# Design review: a helical minibinder for an Rrf2 family regulator

The starting design is a 70-residue minibinder whose two helices lie against an Rrf2 family transcriptional regulator from Paenibacillus. All structures and binding outcomes here are computational predictions, not measured results.

Target sequence: MTTPGNQHPSTPKRLGYALQTLILLSRHQDGVCPSCNMAESIESQAALLRRILARLASHGLVEAKEGRDGGYRLAKPPEAITIADVYVAMQVEEPLTRGLIDSTSSGMFGQEMQAVFAGLTEDLERRLLDGLRRQTVADLIRSLECHTRAAR

Starting design: SAAERRRERRRIAGQQFDVFAGMADAWDRYEDALERNPGDADALERDYLRRDQPLLDRFDRLQERYVAAA

Computed backbone of the complex, before any changes:
């Protein structure tokens, strides 16, 4: 079954929401947070995070727990989730790629330039993903804890 | 005890998650409204900040408690 949310590109800001969601979920290693259900609070509404969680679940990064105390938890330990995994799951649209491709027309020159730009942006995205693969959600958690200690 | 601290941190983290979901939703609604009515940008931003500020304050207080419960 296909949901509409899985077919739309995400902005980079939604990648940030996804990463923060995973960090907050990591704080529930042994339990399901009853208040993490999108249906628990009317004031929350939580439409964006529900869509984010659905994308993460479809890529095996989180899982829904059934029952009255239902909610979400990480499907893997934070050490096993790379930032690249989240980037791919959120289908982040690279703004540079979009801008370059969108500038081209449908004529012969534009089609040729679109192919040239596609090659350029593919290399750049590969390099980005290689960098993101070197960091995990656990690395972000450790960095957050380091900054929290410095601020106290 | 360590078990009591872990239970308290887990409870606080659940509350942080709910507040964060609200903050993300507030931003999503603001972004949609701005896209539909770009000429209203100043008013839309003021409305967003009015809704976001109490959630941010709650999140920050919860974070202080989360750290303190370590």
């Amino acid at each position: 079954m296909t949901t509409p949310g899985n077919q739309h590109p995400s902005t980079p800001k939604r990648l940030g929401y996804a990463l923060q969601t995973l960090i907050l979920l990591s704080r529930h290693q042994d339990g399901v947070c009853p208040s993490c259900n999108m249906a628990e609070s009317i004031e929350s509404q939580a439409a964006l995070l529900r869509r984010i969680l659905a994308r993460l679940a479809s890529h095996g990064l989180v899982e829904a727990k059934e029952g009255r105390d239902g909610g979400y938890r990480l499907a893997k330990p934070p050490e096993a989730i790379t930032i690249a995994d989240v980037y791919v799951a959120m289908q982040v649209e690279e703004p540079l790629t979009r801008g370059l491709i969108d500038s081209t027309s449908s004529g012969m020159f534009g089609q040729e330039m679109q192919a040239v730009f596609a090659g350029l942006t593919e290399d750049l995205e590969r390099r980005l993903l290689d960098g993101l693969r070197r960091q995990t959600v656990a690395d972000l958690i450790r960095s957050l804890e380091c900054h929290t200690r410095a601020a106290r | 005890s360590a078990a009591e601290r872990r239970r308290e941190r887990r409870r606080i983290a659940g509350q942080q998650f709910d507040v964060f979901a609200g903050m993300a939703d507030a931003w999503d609604r603001y972004e949609d409204a701005l896209e539909r009515n770009p000429g209203d940008a100043d008013a839309l931003e003021r409305d967003y900040l009015r809704r976001d500020q109490p959630l941010l304050d709650r999140f920050d207080r919860l974070q202080e408690r989360y750290v303190a419960a370590a």

The binder's first helix makes most of the contact. Its Phe17 and Phe20 sit on a largely hydrophobic patch around the target's Leu24 and Leu49. On one side, the binder's Gln16 and Gln63 hydrogen-bond to the target's Arg27; on the other, the binder's Asp28 pairs with the target's Arg14 and Arg51. Each trial changes the template, meaning the best design so far, and is judged against it.

## The Arg27 edge and the Leu24 patch

Trial 1 puts phenylalanine in place of Arg29, which has no steady target contact, and tyrosine in place of Gln63, a hydrogen-bond partner of the target's Arg27. The pair is disfavored by the calculation, and no reliable pose emerges. A bulky ring may suit the approach to Arg27 poorly, but either change could be responsible.

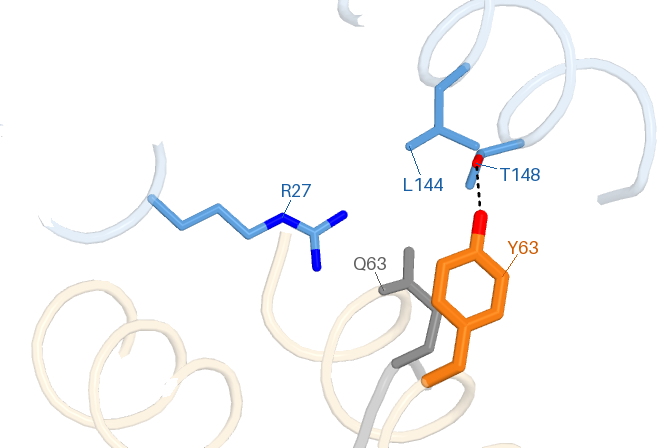
Tyrosine in place of Gln63 near the target's Arg27, Leu144 and Thr148, with the old side chain gray, the new one orange and target residues blue. Each close-up shows one of several predicted models, with close polar atoms joined by dashes; the text counts only contacts that most of the models share.

Trial 2 combines phenylalanine in place of Gln15, histidine in place of Phe17 and tryptophan in place of Phe59. In the template, Gln15 grazes the target's Ser35, Phe17 packs against its Thr21, Leu24, Leu25, Cys36 and Leu49, and Phe59 rests on its Leu24. The set is predicted to diminish binding sharply, and the binder cannot be placed with confidence. A polar ring among leucines is one plausible cause.

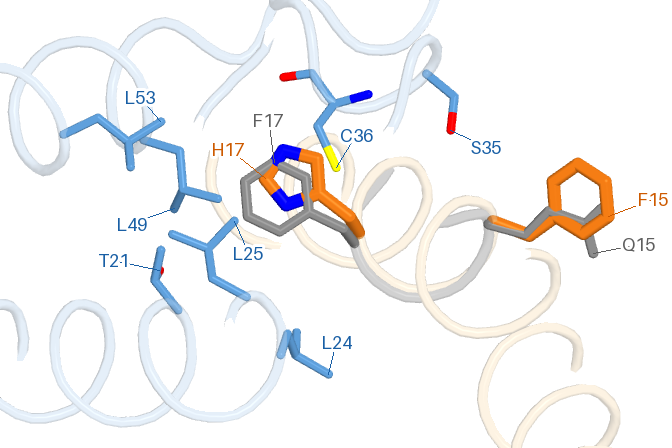
Histidine in place of Phe17 and phenylalanine in place of Gln15, overlaid on the template's pose near the target's Leu24, Leu25, Ser35 and Leu49.

Trial 3 changes that pocket residue alone, with serine in place of Phe17. This is predicted to be deleterious. Serine only brushes the target's Leu24 and His28, which suggests that the pocket needs a large nonpolar side chain to fill it.

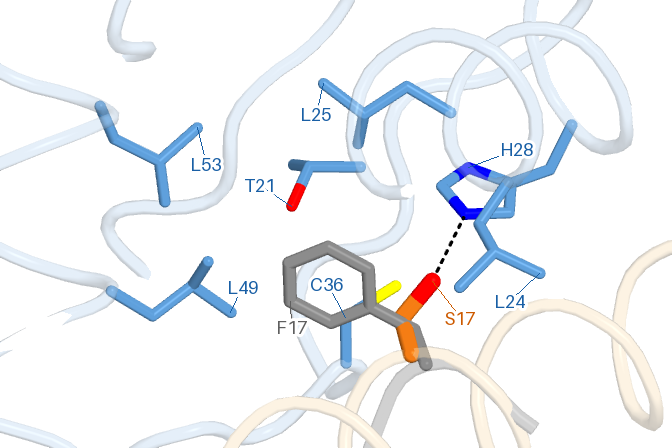
Serine in place of Phe17 among the target's Thr21, Leu24, Leu25, His28 and Leu49.

## Along the target helix from Lys13 to Arg27

Trial 4 brings alanine in place of Gly22, phenylalanine in place of Trp27 and glutamate in place of Gln63. Gly22 has no steady partner, Trp27 lies on the target's Lys13 and Tyr17, and Gln63 hydrogen-bonds to the target's Arg27. The combination is favored by the calculation and becomes the template. Glu63 forms a salt bridge with that arginine, Phe27 keeps the lysine contact, and Ala22 stays clear of the target. The charge pair may help, as may alanine's greater helix propensity, but their shares cannot be separated.

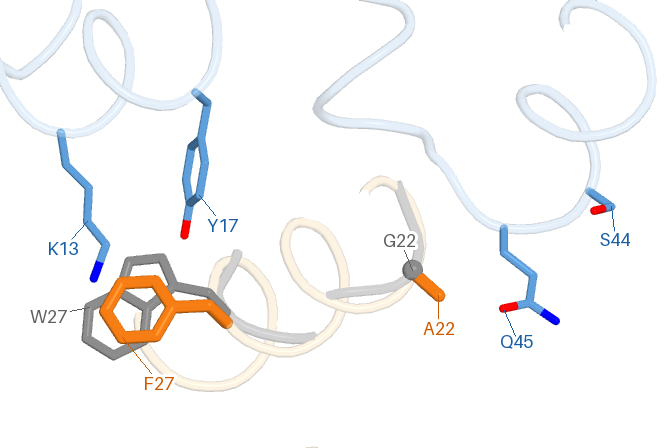
Phenylalanine in place of Trp27 and alanine in place of Gly22, with the target's Lys13, Tyr17, Ser44 and Gln45.

In trial 5, methionine stands in place of Gln16, another hydrogen-bond partner of the target's Arg27. The calculation strongly disfavors it. Methionine settles on the target's Leu24 and gives up the hydrogen bond. The binder's Phe17, Phe20 and Val67 also lose the target's Met38, Leu49 and Thr148, respectively. Glutamine's reach and polar tip may together help seat the helix.

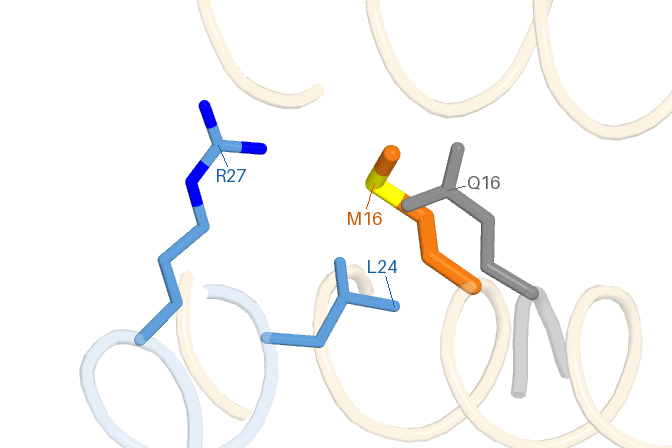
Methionine in place of Gln16 beside the target's Leu24 and Arg27.

Trial 6 puts leucine in place of Ala13, Phe20 and Ala21. Ala13 touches the target's Arg27, Phe20 its Tyr17, Gln20, Leu24 and Leu49, and Ala21 its Leu49. The result is predicted to be neutral, and the template stays. The pose, however, is different: the binder's Leu13 meets the target's Glu66 and Gly71, Leu20 its Leu53, Ala54, Ala57 and Tyr72, and Leu21 its Ser58. This tie therefore says little about how leucines fit the original site.

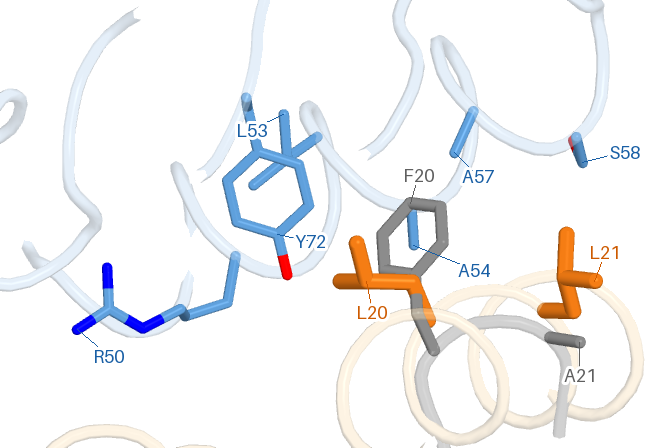
Leucine in place of Phe20 and Ala21, with the old binder laid onto the new pose near the target's Leu53, Ala54, Ala57, Ser58 and Tyr72.

Trial 7 has tyrosine in place of Gln16, which bonds to the target's Arg27, and serine in place of Phe27, which packs against the target's Lys13. Together they are predicted to be highly deleterious, and the model finds no dependable placement. Crowding at position 16, lost packing at position 27, or both could explain it.

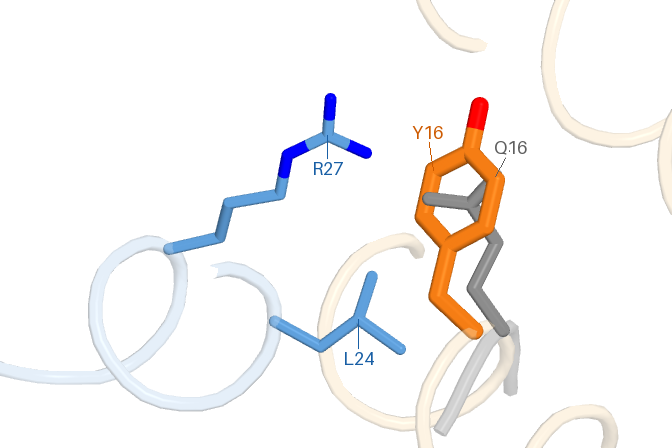
Tyrosine in place of Gln16, overlaid on the template's pose beside the target's Leu24 and Arg27.

Trial 8 uses serine in place of Gly14, which skims the target's His28, and aspartate in place of Gln16, the partner of the target's Arg27. Binding is predicted to diminish greatly. Yet Asp16 makes a salt bridge to Arg27, and both Ser14 and Ala13 gain backbone hydrogen bonds to the target's His28. The binder's Asp18 and Asp25 pick up contacts too, while its Phe59 leaves the target's Leu24. The shorter aspartate may pull the binder out of position, though serine could also contribute.

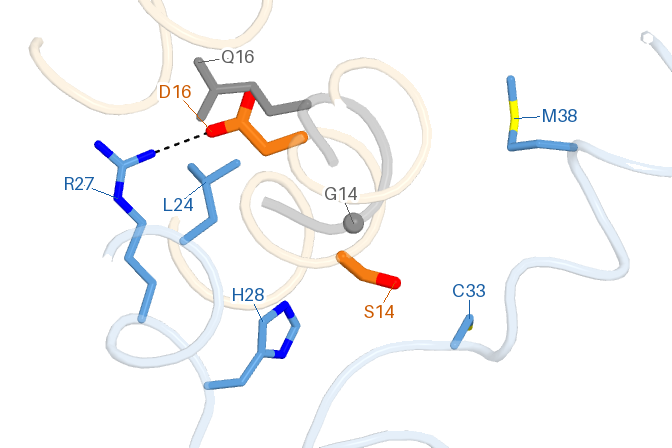
Serine in place of Gly14 and aspartate in place of Gln16, near the target's Leu24, Arg27 and His28.

## The second helix and the surface around Leu48 and Leu49

Trial 9 places lysine in place of Leu56, a second-helix residue with no steady target contact. The change is predicted to boost binding and is carried forward. Lysine makes no steady contact either, so the interface does not explain the gain; the effect may lie within the binder.

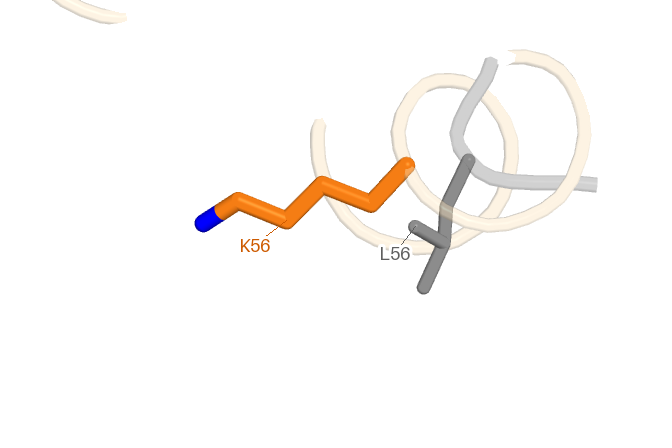
Lysine in place of Leu56, with no target residue close enough to draw.

Trial 10 installs glutamate in place of Phe17 and tyrosine in place of Phe20, the two rings that share the target's Leu24 and Leu49. The calculation disfavors this heavily and yields no trustworthy pose. Burying a charge among leucines is probably costly, in keeping with the serine result, although the added hydroxyl at position 20 may also matter.

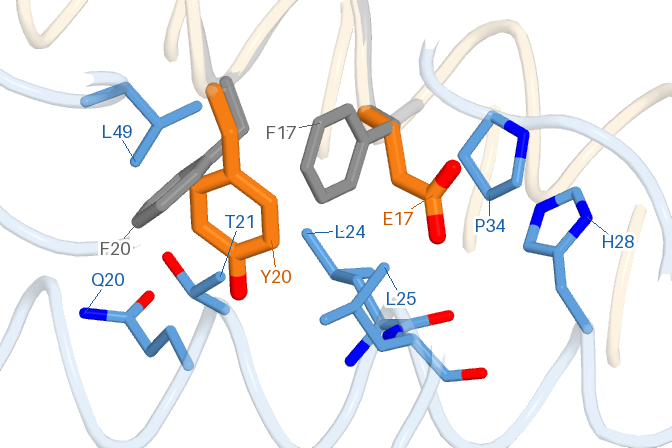
Glutamate in place of Phe17 and tyrosine in place of Phe20, overlaid on the template's pose near the target's Gln20, Thr21, Leu24 and Leu49.

Trial 11 sets threonine in place of Asp28, which pairs with the target's Arg14 and Arg51 and packs against its Leu48. It is predicted to diminish binding. Threonine makes only a glancing contact with Leu48, both salt bridges vanish, and the binder's Asp25 loses the target's Ala46. This basic edge appears to call for a negative charge.

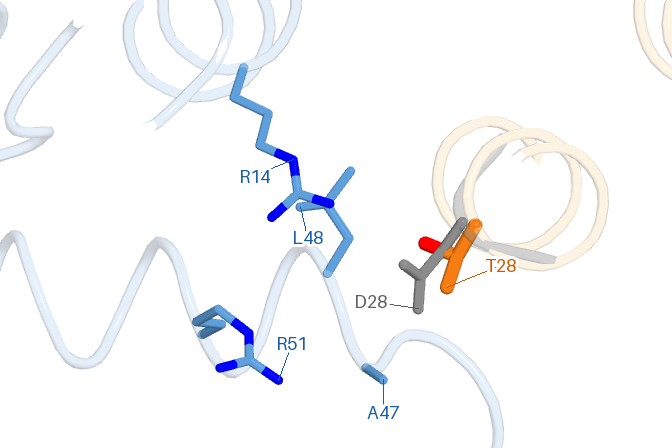
Threonine in place of Asp28, with the target's Arg14, Ala47, Leu48 and Arg51.

Trial 12 introduces isoleucine in place of Met23, which grazes the target's Tyr17, and valine in place of Ala24, which sits on the target's Tyr17 and Leu48. The pair is predicted to be beneficial, and both join the template. Val24 keeps those partners and reaches the target's Leu49, while Ile23 has no steady contact. The binder's Phe20 loses Leu49, and its Asp28 loses the bridge to Arg14. Valine plausibly fills a small hydrophobic gap, though its effect is not isolated.

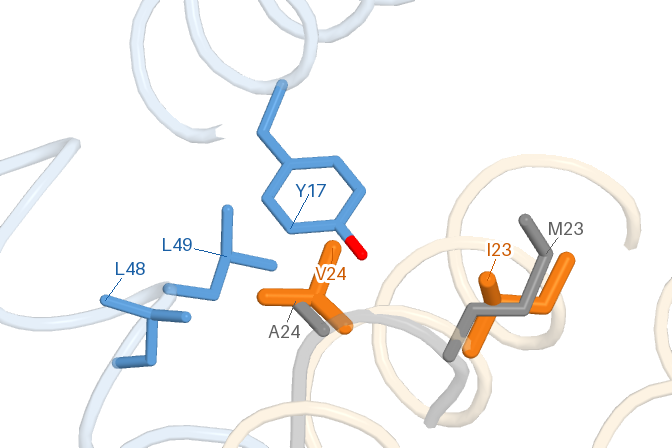
Valine in place of Ala24 and isoleucine in place of Met23, near the target's Tyr17, Leu48 and Leu49.

Trial 13 puts phenylalanine in place of both Gly14, which lightly touches the target's His28 and Ser35, and Val24, which nestles against its Tyr17, Leu48 and Leu49. A steep drop in binding is predicted. Phe14 packs against the target's His28 and Asn37, and Phe24 adds the target's Ile52. However, the binder's Gln16, Phe20 and Asp25 lose the target's Leu24, Thr21 and Ala46, respectively. One or both rings may wedge the helix away.

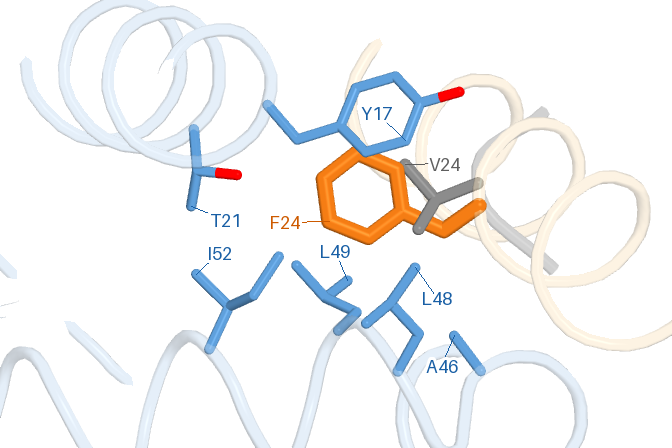
Phenylalanine in place of Val24 among the target's Tyr17, Leu48, Leu49 and Ile52.

## The aromatic contacts and the Met38 rim

Trial 14 pairs leucine in place of Phe17 with aspartate in place of Tyr66. Phe17 now touches the target's Thr21, Leu24, Leu25, Met38, Ile42 and Leu49, and Tyr66 lies against the target's Arg27. The variant is disfavored by the calculation. Leu17 reaches only the target's Leu24, His28 and Met38, and the binder's Phe20 loses Thr21. Asp66 forms a salt bridge with Arg27, but the binder's Arg9 comes close to that same positive charge. An underfilled pocket is a likely contributor, with the aspartate's role unresolved.

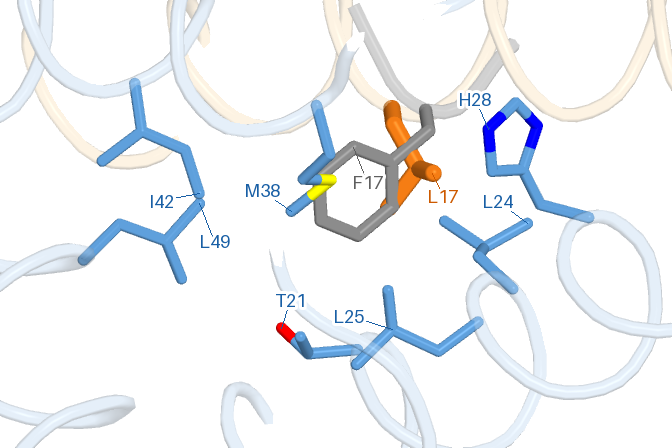
Leucine in place of Phe17, with the target's Leu24, Leu25, His28, Met38, Ile42 and Leu49.

Trial 15 tests tyrosine in place of Asp18, which brushes the target's Ser35, and leucine in place of Phe20, which packs against its Tyr17, Gln20, Thr21 and Leu24. The effect is predicted to be neutral, so neither is kept. Tyr18 rests on the target's Met38, and Leu20 retains the old partners except Tyr17. Position 20 may accept a nonaromatic hydrophobe, unless the tyrosine offsets a loss.

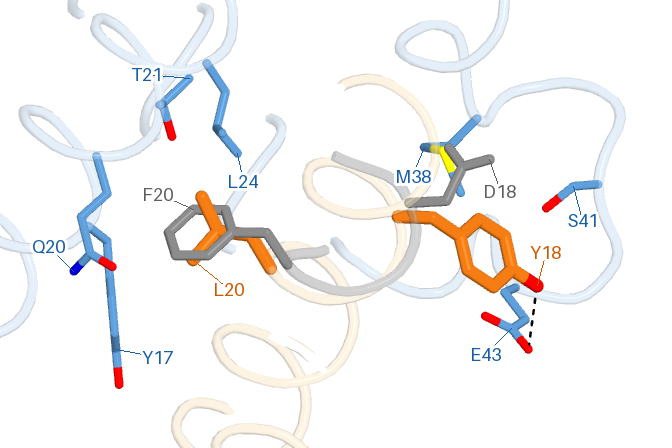
Leucine in place of Phe20 and tyrosine in place of Asp18, near the target's Tyr17, Gln20, Leu24 and Met38.

Trial 16 puts tryptophan in place of Phe27, which covers the target's Lys13 and Tyr17, and in place of Tyr66, which lies on the target's Arg27. The calculation shows no clear preference, and the template stands. Both tryptophans keep the same partners. These sites seem to accept rings of different sizes, which hints that the gain in trial 4 owes little to Phe27.

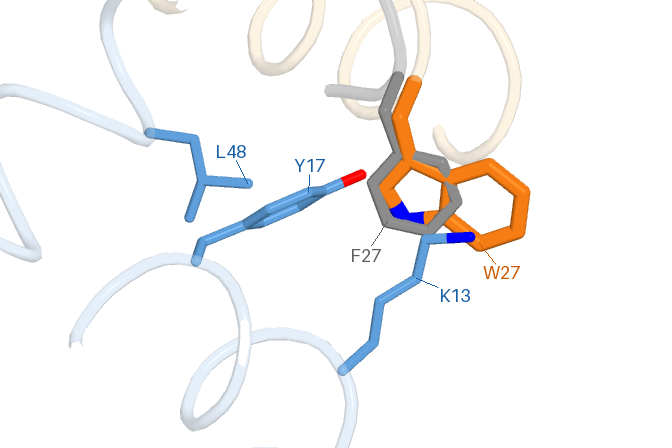
Tryptophan in place of Phe27 beside the target's Lys13, Tyr17 and Leu48.

Trial 17 has histidine in place of Asp18, at the fringe of the target's Ser35, and again tryptophan in place of Tyr66, against the target's Arg27. Predicted binding is essentially unchanged, and neither is adopted. His18 has no steady contact and Trp66 stays on the arginine, consistent with two tolerant positions.

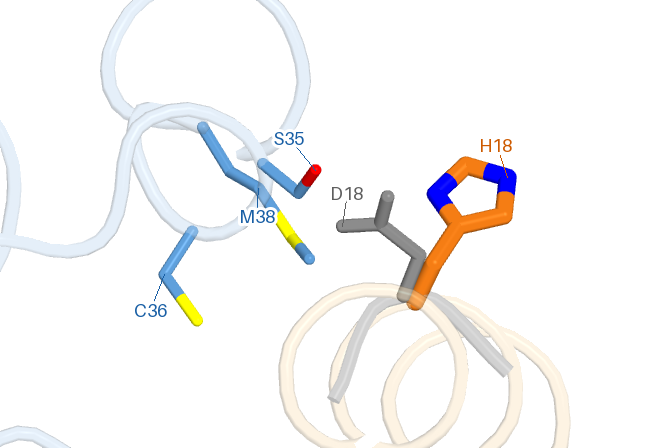
Histidine in place of Asp18 near the target's Ser35, Cys36 and Met38.

## The resulting design

The best design is the template from trial 12. It carries Ala22, Ile23, Val24, Phe27, Lys56 and Glu63, has a confidently modelled interface, and is strongly favored over the start by the calculation.

Final design: SAAERRRERRRIAGQQFDVFAAIVDAFDRYEDALERNPGDADALERDYLRRDQPLKDRFDRLEERYVAAA

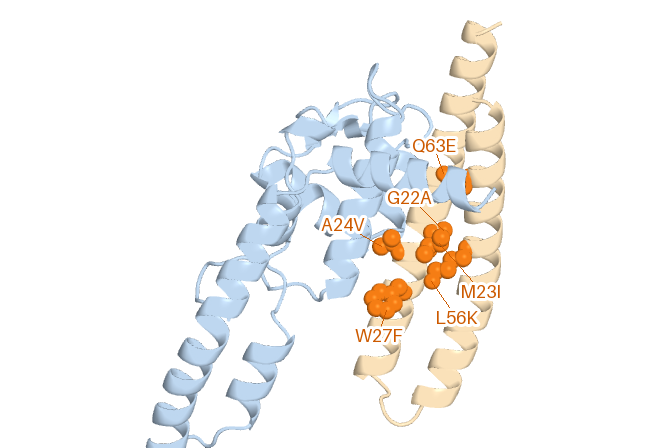
The final complex, with the target pale blue, the binder pale orange and side chains that differ from the start as orange spheres.

## What this target wants

The predictions favor a hydrophobic center. The binder's Phe17 fills the pocket around the target's Leu24, Leu25, Met38 and Leu49, and every variant with a smaller or more polar residue there fares worse. Alongside it, they favor phenylalanine or possibly leucine at binder position 20, and a modest side chain such as valine at 24.

At the edges, they favor partners for the target's arginines. Arg27 is met by the binder's Gln16, Glu63 and an aromatic ring at 66. Arg51 pairs with the binder's Asp28, and Arg14 with its Glu31 in the final model. Either phenylalanine or tryptophan at binder position 27 suits the target's Lys13 and Tyr17. Lys56 is also favored, despite making no steady contact.

The calculations argue against replacing the binder's Phe17 or Gln16, removing the charge of its Asp28, or adding bulky rings at 14 and 24 together. A new salt bridge or extra packing is no guarantee of better predicted binding, particularly when existing hydrophobic contacts are lost.